# Editing a nanobody against a Hyphomicrobiales thioesterase domain

The target is a thioesterase domain-containing protein from Hyphomicrobiales.

Target sequence: MAERSMNEVTRTVEMNVPFRDVDMNGQVFLGSYISYAESVLATFWSSRPQLEDEPLYIASKLTCILHRPLHYDERVVFTASVDKIGVRSVGFIIAADIGDERSAEVEIILQARSREDRSPVPLPEDTRDWLYGFVD

Starting nanobody, numbered sequentially along the chain: QVQLQESGGGLVQPGGSLRLSCAASGSGLSIDIMGWYRQVPGKERELVATISSNGFLAFADSARGRFTISRGNAKNTVYLQMNNLKPEDTAVYYCWSWLNDERRTETWGQGTQVTVSS

Predicted structure:
């Protein structure tokens, strides 16, 4: 099967804030920012061609900075970028924008673990090379 | 194991429209992301659009604004509405699904030909 092209479009996703994610005032619940960041990250990872023996990636830290709340039915654009690449870890920044206005940033640090015994393992070299394409 | 069945490809004039459909079947697995890639002979498959089960959308720049993607989550069906088609949209379009399980399992359809020609 032909190799898929590397594609920057997969680091940017869009979503309209659904009714179920907001409180009585129409503001997004704090916990929803975590769920959003996870969904954006899943879309990012889904763009990578499947490799045999890729390690598990387990979140070890999450940081959320809120500049303005998201509201019901706003169209939000999320952009994923790689902030840090360690020996056994990778940090992502997920930015949420409405038009030209930054609403939030979410940092997620993932730790690479063996699928067999969950011990820490280095990032595969091919994975490191791929991730460098998304460092801002 | 997920199996994907595409339909809706064909021949269309420039400026025309087509709607592609893809139905997923198999075990009771929950499919996290479904979407479409396309391939022109001699080139790599390229992303067209994806949609997650909770409504997150990704589009290639060439598709943004002309194509829309939707999903019937309960039925594991994805639709690609292609408007204002251009000759450069000519390709084999592949349905694609991705599970956010430990294996990050992806599945491809057999492909459907879309030809945009006068």

All structures and outcomes here come from computational prediction, not from measurement.

## 1. G55Q/F56H/F59M

In the nanobody's CDR2, Phe56 packed against target Val13, Met15, Tyr36, Ser39, Val40 and Phe78, while Gly55 and Phe59 made only glancing contact. The modelled interface deteriorated sharply, and no reliable pose emerged. Polar histidine may suit that largely hydrophobic patch badly, though the other edits could share the blame.

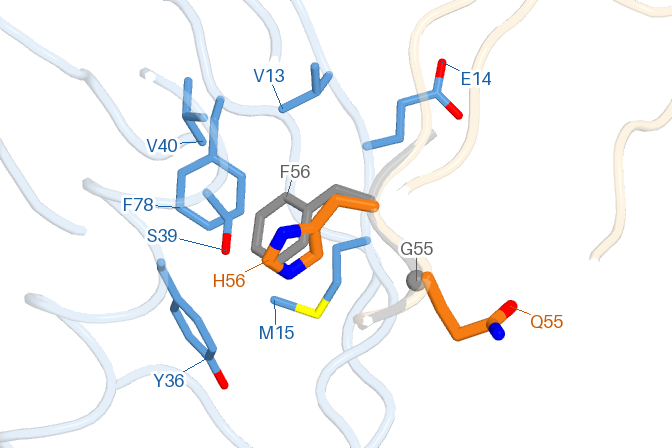
F56H and G55Q are overlaid on the earlier pose near target Val13, Met15 and Tyr36, with old side chains gray, new ones orange and target residues blue. Each close-up shows one of several predicted models, with close polar atoms joined by dashes; the text follows the consensus of the predictions, so the two can differ.

## 2. I33V/F56M/A58S/W98F

Ile33 in CDR1 touched target Thr43, Phe56 occupied the hydrophobic patch, Ala58 grazed target Val9, and Trp98 in CDR3 lay against target Ala42, Trp45 and Ser46. This variant was a better predicted binder and became the baseline. Val33 added target Ala42, Ser58 packed on Val9, and Phe98 kept Trp45 and Ser46. Flexible, nonpolar Met56 retained most of the patch, but no single edit can be credited.

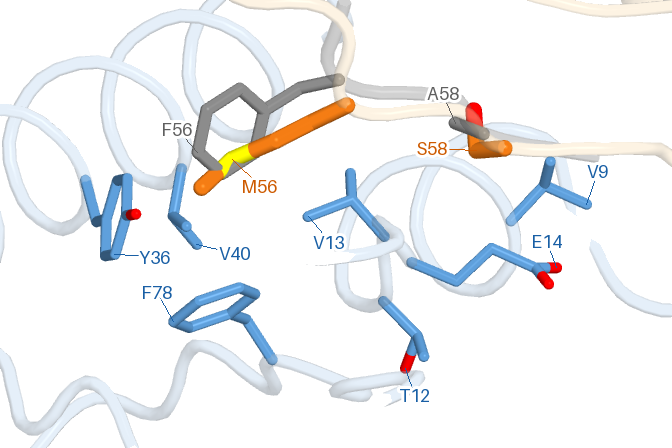
F56M and A58S are shown with target Val9, Val13, Tyr36 and Phe78.

## 3. R104T

Arg104 in CDR3 packed on target Trp45 and Gln50, with a backbone hydrogen bond to the latter. The variant was inferior by the score. Thr104 only brushed its neighbours, probably being too short to reach Trp45.

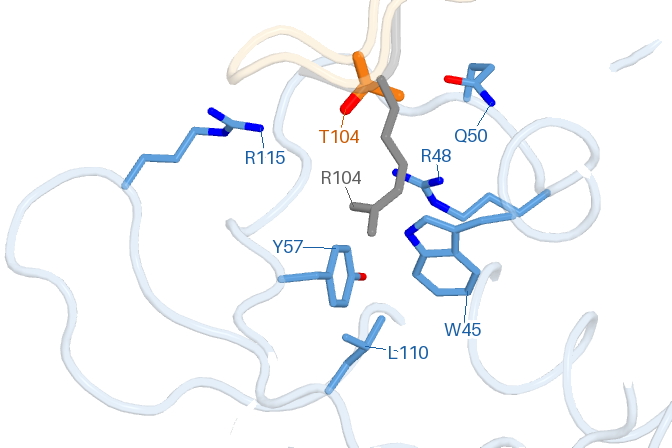
R104T is shown with target Trp45, Arg48 and Gln50.

## 4. D32P/L57I/F59D/F98L

Asp32 skimmed target Ala42, the backbones of Leu57 and Phe59 hydrogen-bonded to target Glu14 and Arg4 respectively, and Phe98 rested on target Trp45 and Ser46. The result was a far poorer predicted binder that could not be placed with confidence. Proline may have distorted CDR1, but the cause is unresolved.

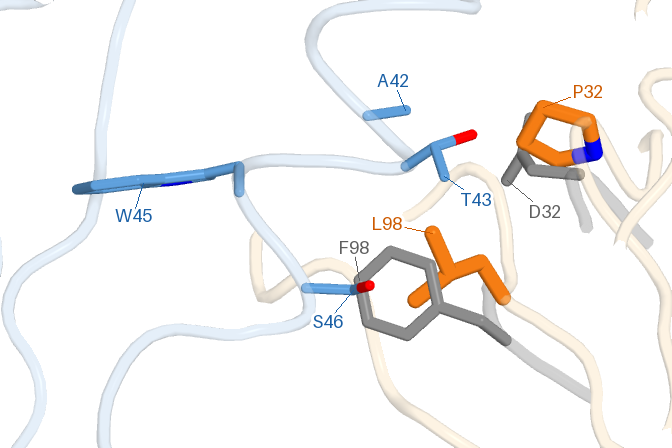
F98L and D32P are shown with target Ala42, Trp45 and Ser46.

## 5. V33F/L57S/F59W/N100L

Val33 and Asn100 both touched target Ala42, while Leu57 and Phe59 supplied their backbone hydrogen bonds. Much weaker binding was expected, and the pose was uncertain. Larger rings at positions 33 and 59 might have crowded the interface.

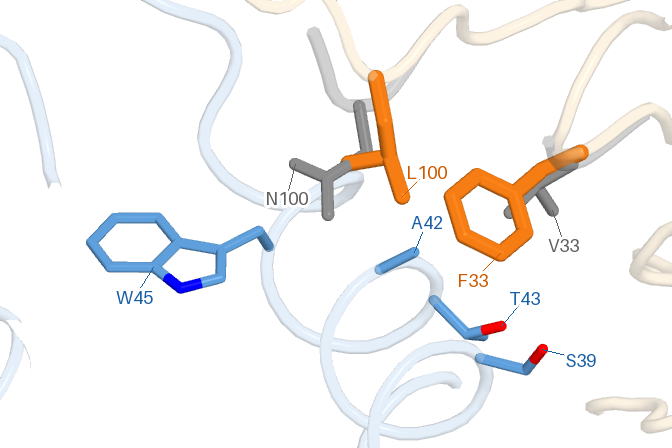
V33F and N100L are overlaid on the earlier pose near target Ala42 and Thr43.

## 6. D32K/V33T/L57Y/E106F

Asp32 and Val33 sat by target Ala42, Leu57 paired with target Glu14, and Glu106 had no steady partner. The modelled interface deteriorated greatly. Tyr57 kept the pairing, but the pose shifted, Thr33 hardly reached the target, and binder Glu102 lost its backbone bond to target Arg115. Looser CDR1 and CDR3 contacts may account for the decline.

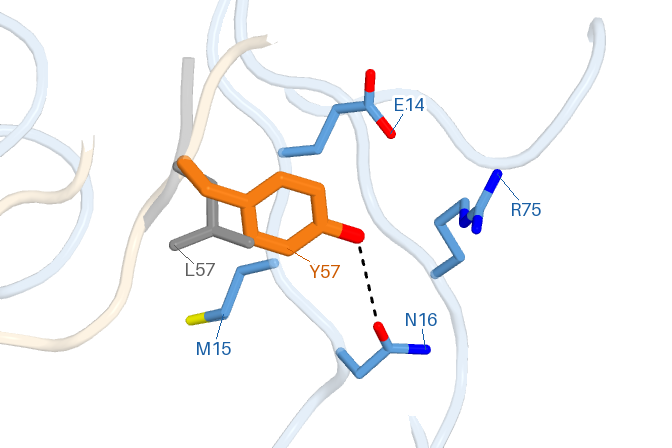
L57Y is shown with target Glu14, Asn16 and Arg75.

## 7. V33W/N54Y/F59Q

Val33 packed on target Ala42 and Thr43, Asn54 in CDR2 hydrogen-bonded to target Ser39, and Phe59 bonded to target Arg4. By the score, this variant was far inferior. Trp33 and Tyr54 both reached Ser39, but Gln59 lost contact and CDR3 gave up bonds to target Gln50 and Arg115. The bulky rings may have gained their contacts at the expense of others.

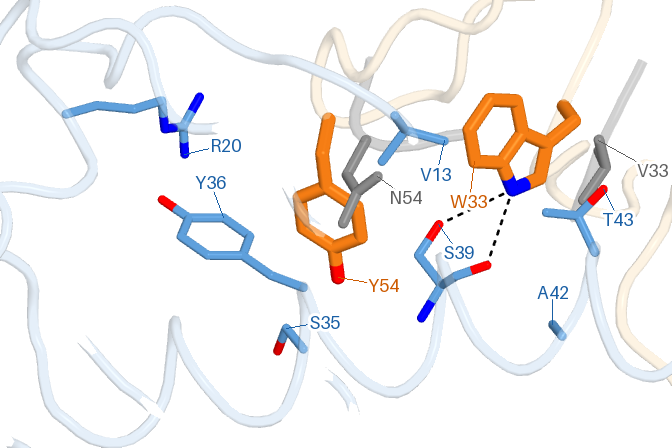
N54Y and V33W are shown with target Ser35, Ser39 and Thr43.

## 8. R104F

This edit replaced the arginine lying against target Trp45 and Gln50. It gave a much poorer predicted binder. Phe104 packed on target Trp45 and Tyr57, but the Gln50 contact vanished, as did binder Glu102's bond to target Arg115. A rigid ring may seat CDR3 less well than a flexible, charged chain.

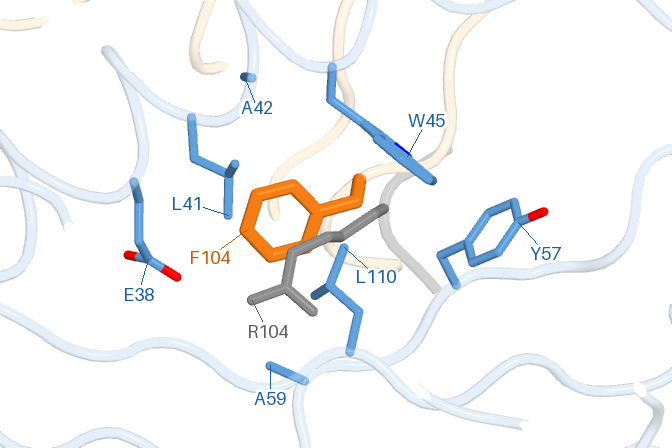
R104F is shown near target Trp45 and Tyr57, with the old binder laid onto the new pose.

## 9. N54L

Asn54 was hydrogen-bonded to target Ser39. With leucine there, the modelled interface improved, and the edit joined the baseline. Leu54 packed along target Ser35, Tyr36 and Ser39, while binder Ser52 took over hydrogen bonding to Ser39. A medium-sized nonpolar side chain apparently extended the packing beside the hydrophobic patch without leaving that serine unpartnered.

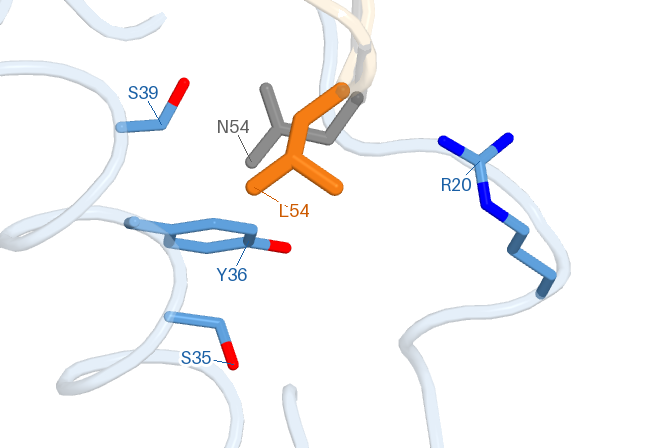
N54L is shown with target Ser35, Tyr36 and Ser39.

## 10. L57Q/S58R/F59Y

Leu57 paired with the backbone of target Glu14, while Ser58 and Phe59 now touched the target only lightly. This variant was expected to be a stronger binder and was carried forward. Gln57 kept the pairing and hydrogen-bonded to target Arg75. Arg58 packed on target Val9, Thr10 and Thr43, bonding to the threonines' backbones and to Ser46 and Ser47. Tyr59 and framework Asp61 engaged target Arg4. Arginine's reach and hydrogen-bond donors plausibly suit this oxygen-rich site, although its effect was not isolated.

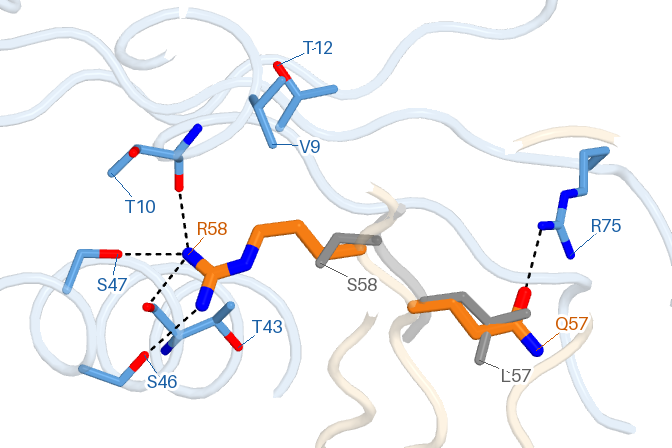
S58R and L57Q are shown with target Thr10, Thr43, Ser46 and Arg75.

## 11. V33L/M56E/Y59P/R104V

Val33 touched target Ala42, Met56 filled the hydrophobic patch, Tyr59 bonded to target Arg4, and Arg104 now lay on target Trp45 and Tyr57. Predicted binding was far weaker, with no dependable pose. Burying glutamate's charge is a likely cost, and proline cannot donate a backbone hydrogen bond.

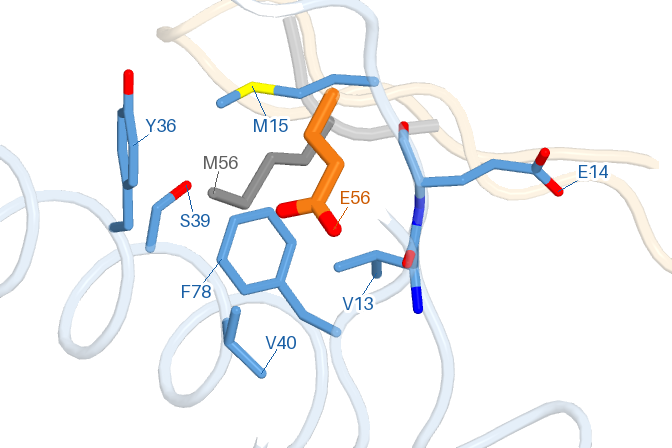
M56E is overlaid on the earlier pose near target Val13, Tyr36 and Val40.

## 12. M56F/Q57L/Y59F/F98W

These edits restored starting residues where the baseline met the hydrophobic patch and target Glu14, Arg75, Arg4 and Trp45. The variant proved inferior by the score. Most contacts survived and Trp98 regained target Ala42, but Leu57 could not hydrogen-bond to Arg75, which may explain part of the loss.

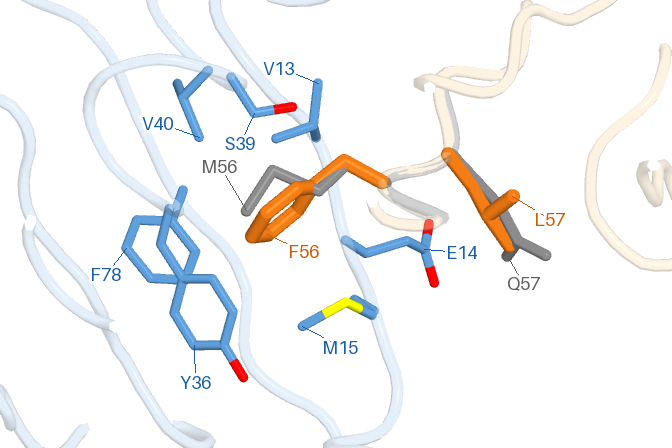
M56F and Q57L are shown with target Val13, Glu14 and Tyr36.

## 13. V33T/S52Y/R58G/R104K

Val33 touched target Ala42, Ser52 bonded to target Ser39, Arg58 held its polar network, and Arg104 packed on target Trp45 and Tyr57. The modelled interface deteriorated severely. The pose moved, Thr33 lost contact, Tyr52 packed on target Val13 and Thr43, and Lys104 approached the like-charged target Arg48. Losing the network to glycine probably contributed.

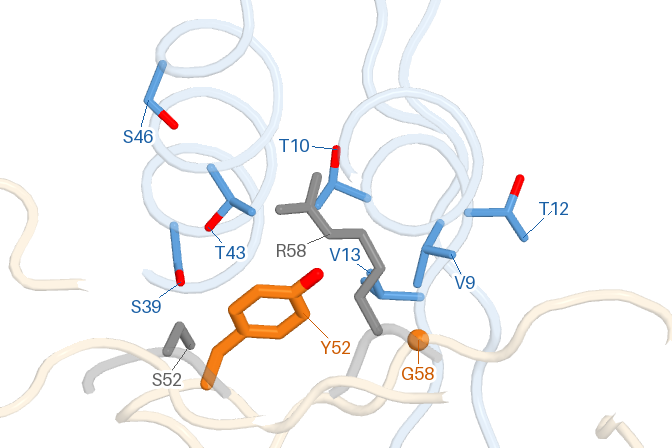
R58G and S52Y are shown with target Thr10, Ser39, Thr43 and Ser46.

## 14. R104F

This edit recurred on the newer baseline, where Arg104 rested on target Trp45 and Tyr57. A weaker binder was expected. Phe104 kept both contacts and added target Arg48 and Glu54, while binder Arg58 lost its bond to target Ser46. The contacts do not fully explain the result, but broader packing was not enough.

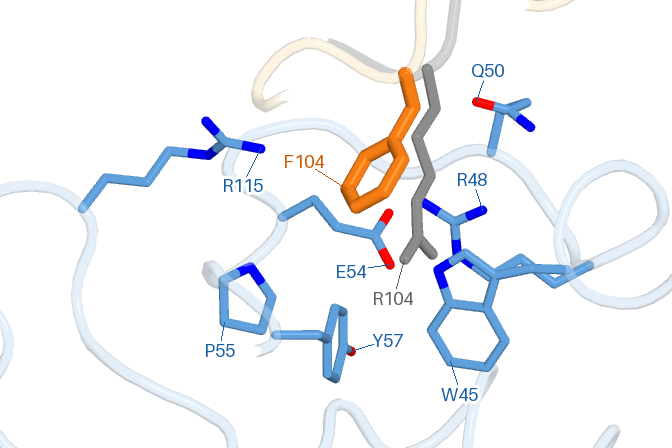
R104F is shown with target Trp45, Arg48, Glu54 and Tyr57.

## 15. V33N/M56R/Q57H/F98Q

Val33, Met56 and Phe98 provided nonpolar packing on target Ala42, the hydrophobic patch and Trp45 respectively, and Gln57 bonded to target Glu14 and Arg75. The variant was a far poorer predicted binder, and its placement was unreliable. Putting polar or charged groups at these packing sites probably made them costly to bury.

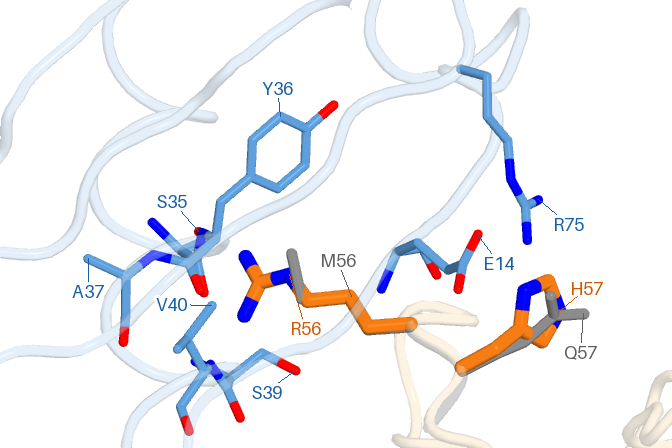
M56R and Q57H are overlaid on the earlier pose near target Glu14, Tyr36 and Arg75.

## 16. M56Y

Met56 sat among target Val13, Met15, Tyr36, Ser39, Val40 and Phe78. This lone edit made the modelled interface deteriorate steeply. Tyr56 packed only on target Thr10 and Val13, and neighbouring CDR2 contacts were lost. Since phenylalanine had fitted here, tyrosine's hydroxyl was the likely obstacle.

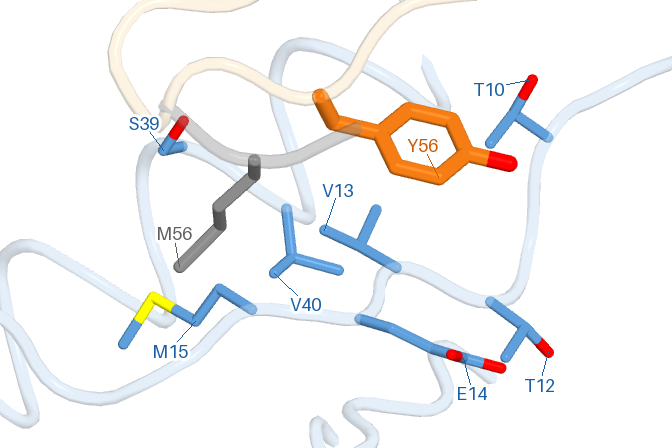
M56Y is shown with target Thr10, Val13, Met15 and Val40.

## The final design and what the target wants

Variant 10 was the best overall, with a confidently modelled interface far superior by the score to the start. It carried I33V/N54L/F56M/L57Q/A58R/F59Y/W98F.

Final sequence: QVQLQESGGGLVQPGGSLRLSCAASGSGLSIDVMGWYRQVPGKERELVATISSLGMQRYADSARGRFTISRGNAKNTVYLQMNNLKPEDTAVYYCWSFLNDERRTETWGQGTQVTVSS

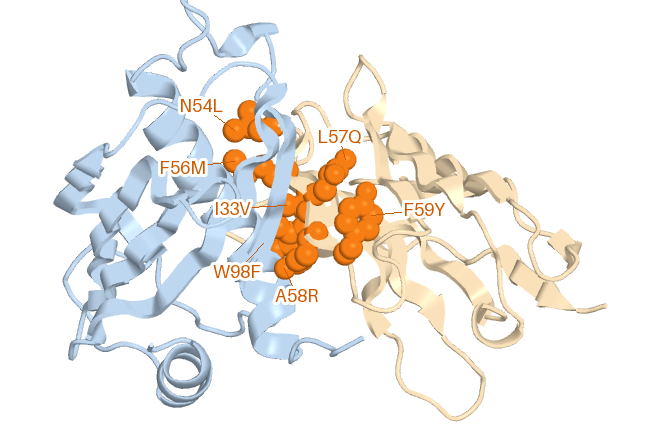
The final complex shows the target in pale blue, the binder in pale orange and side chains changed from the start as orange spheres.

The predictions favor an interface centred on CDR2. Binder position 56 suits methionine or phenylalanine in the hydrophobic patch, with leucine at 54 alongside and Ser52 bonding to target Ser39. Gln57, Arg58 and Tyr59 were favored as a group, combining backbone bonds to target Glu14 and Arg4 with side-chain bonds to target Arg75, Ser46 and Ser47.

Elsewhere, the models favor a small nonpolar residue at binder position 33, an aromatic at 98 and arginine at 104, the last two against target Trp45. Binder Asp61 and Glu102 supply salt bridges to target Arg4 and Arg118 respectively.

The predictions argue most directly against tyrosine at binder position 56 and threonine or phenylalanine at 104. Charge at 56, bulky rings at 33 and glycine at 58 also look unfavorable, though these were tested only alongside other edits.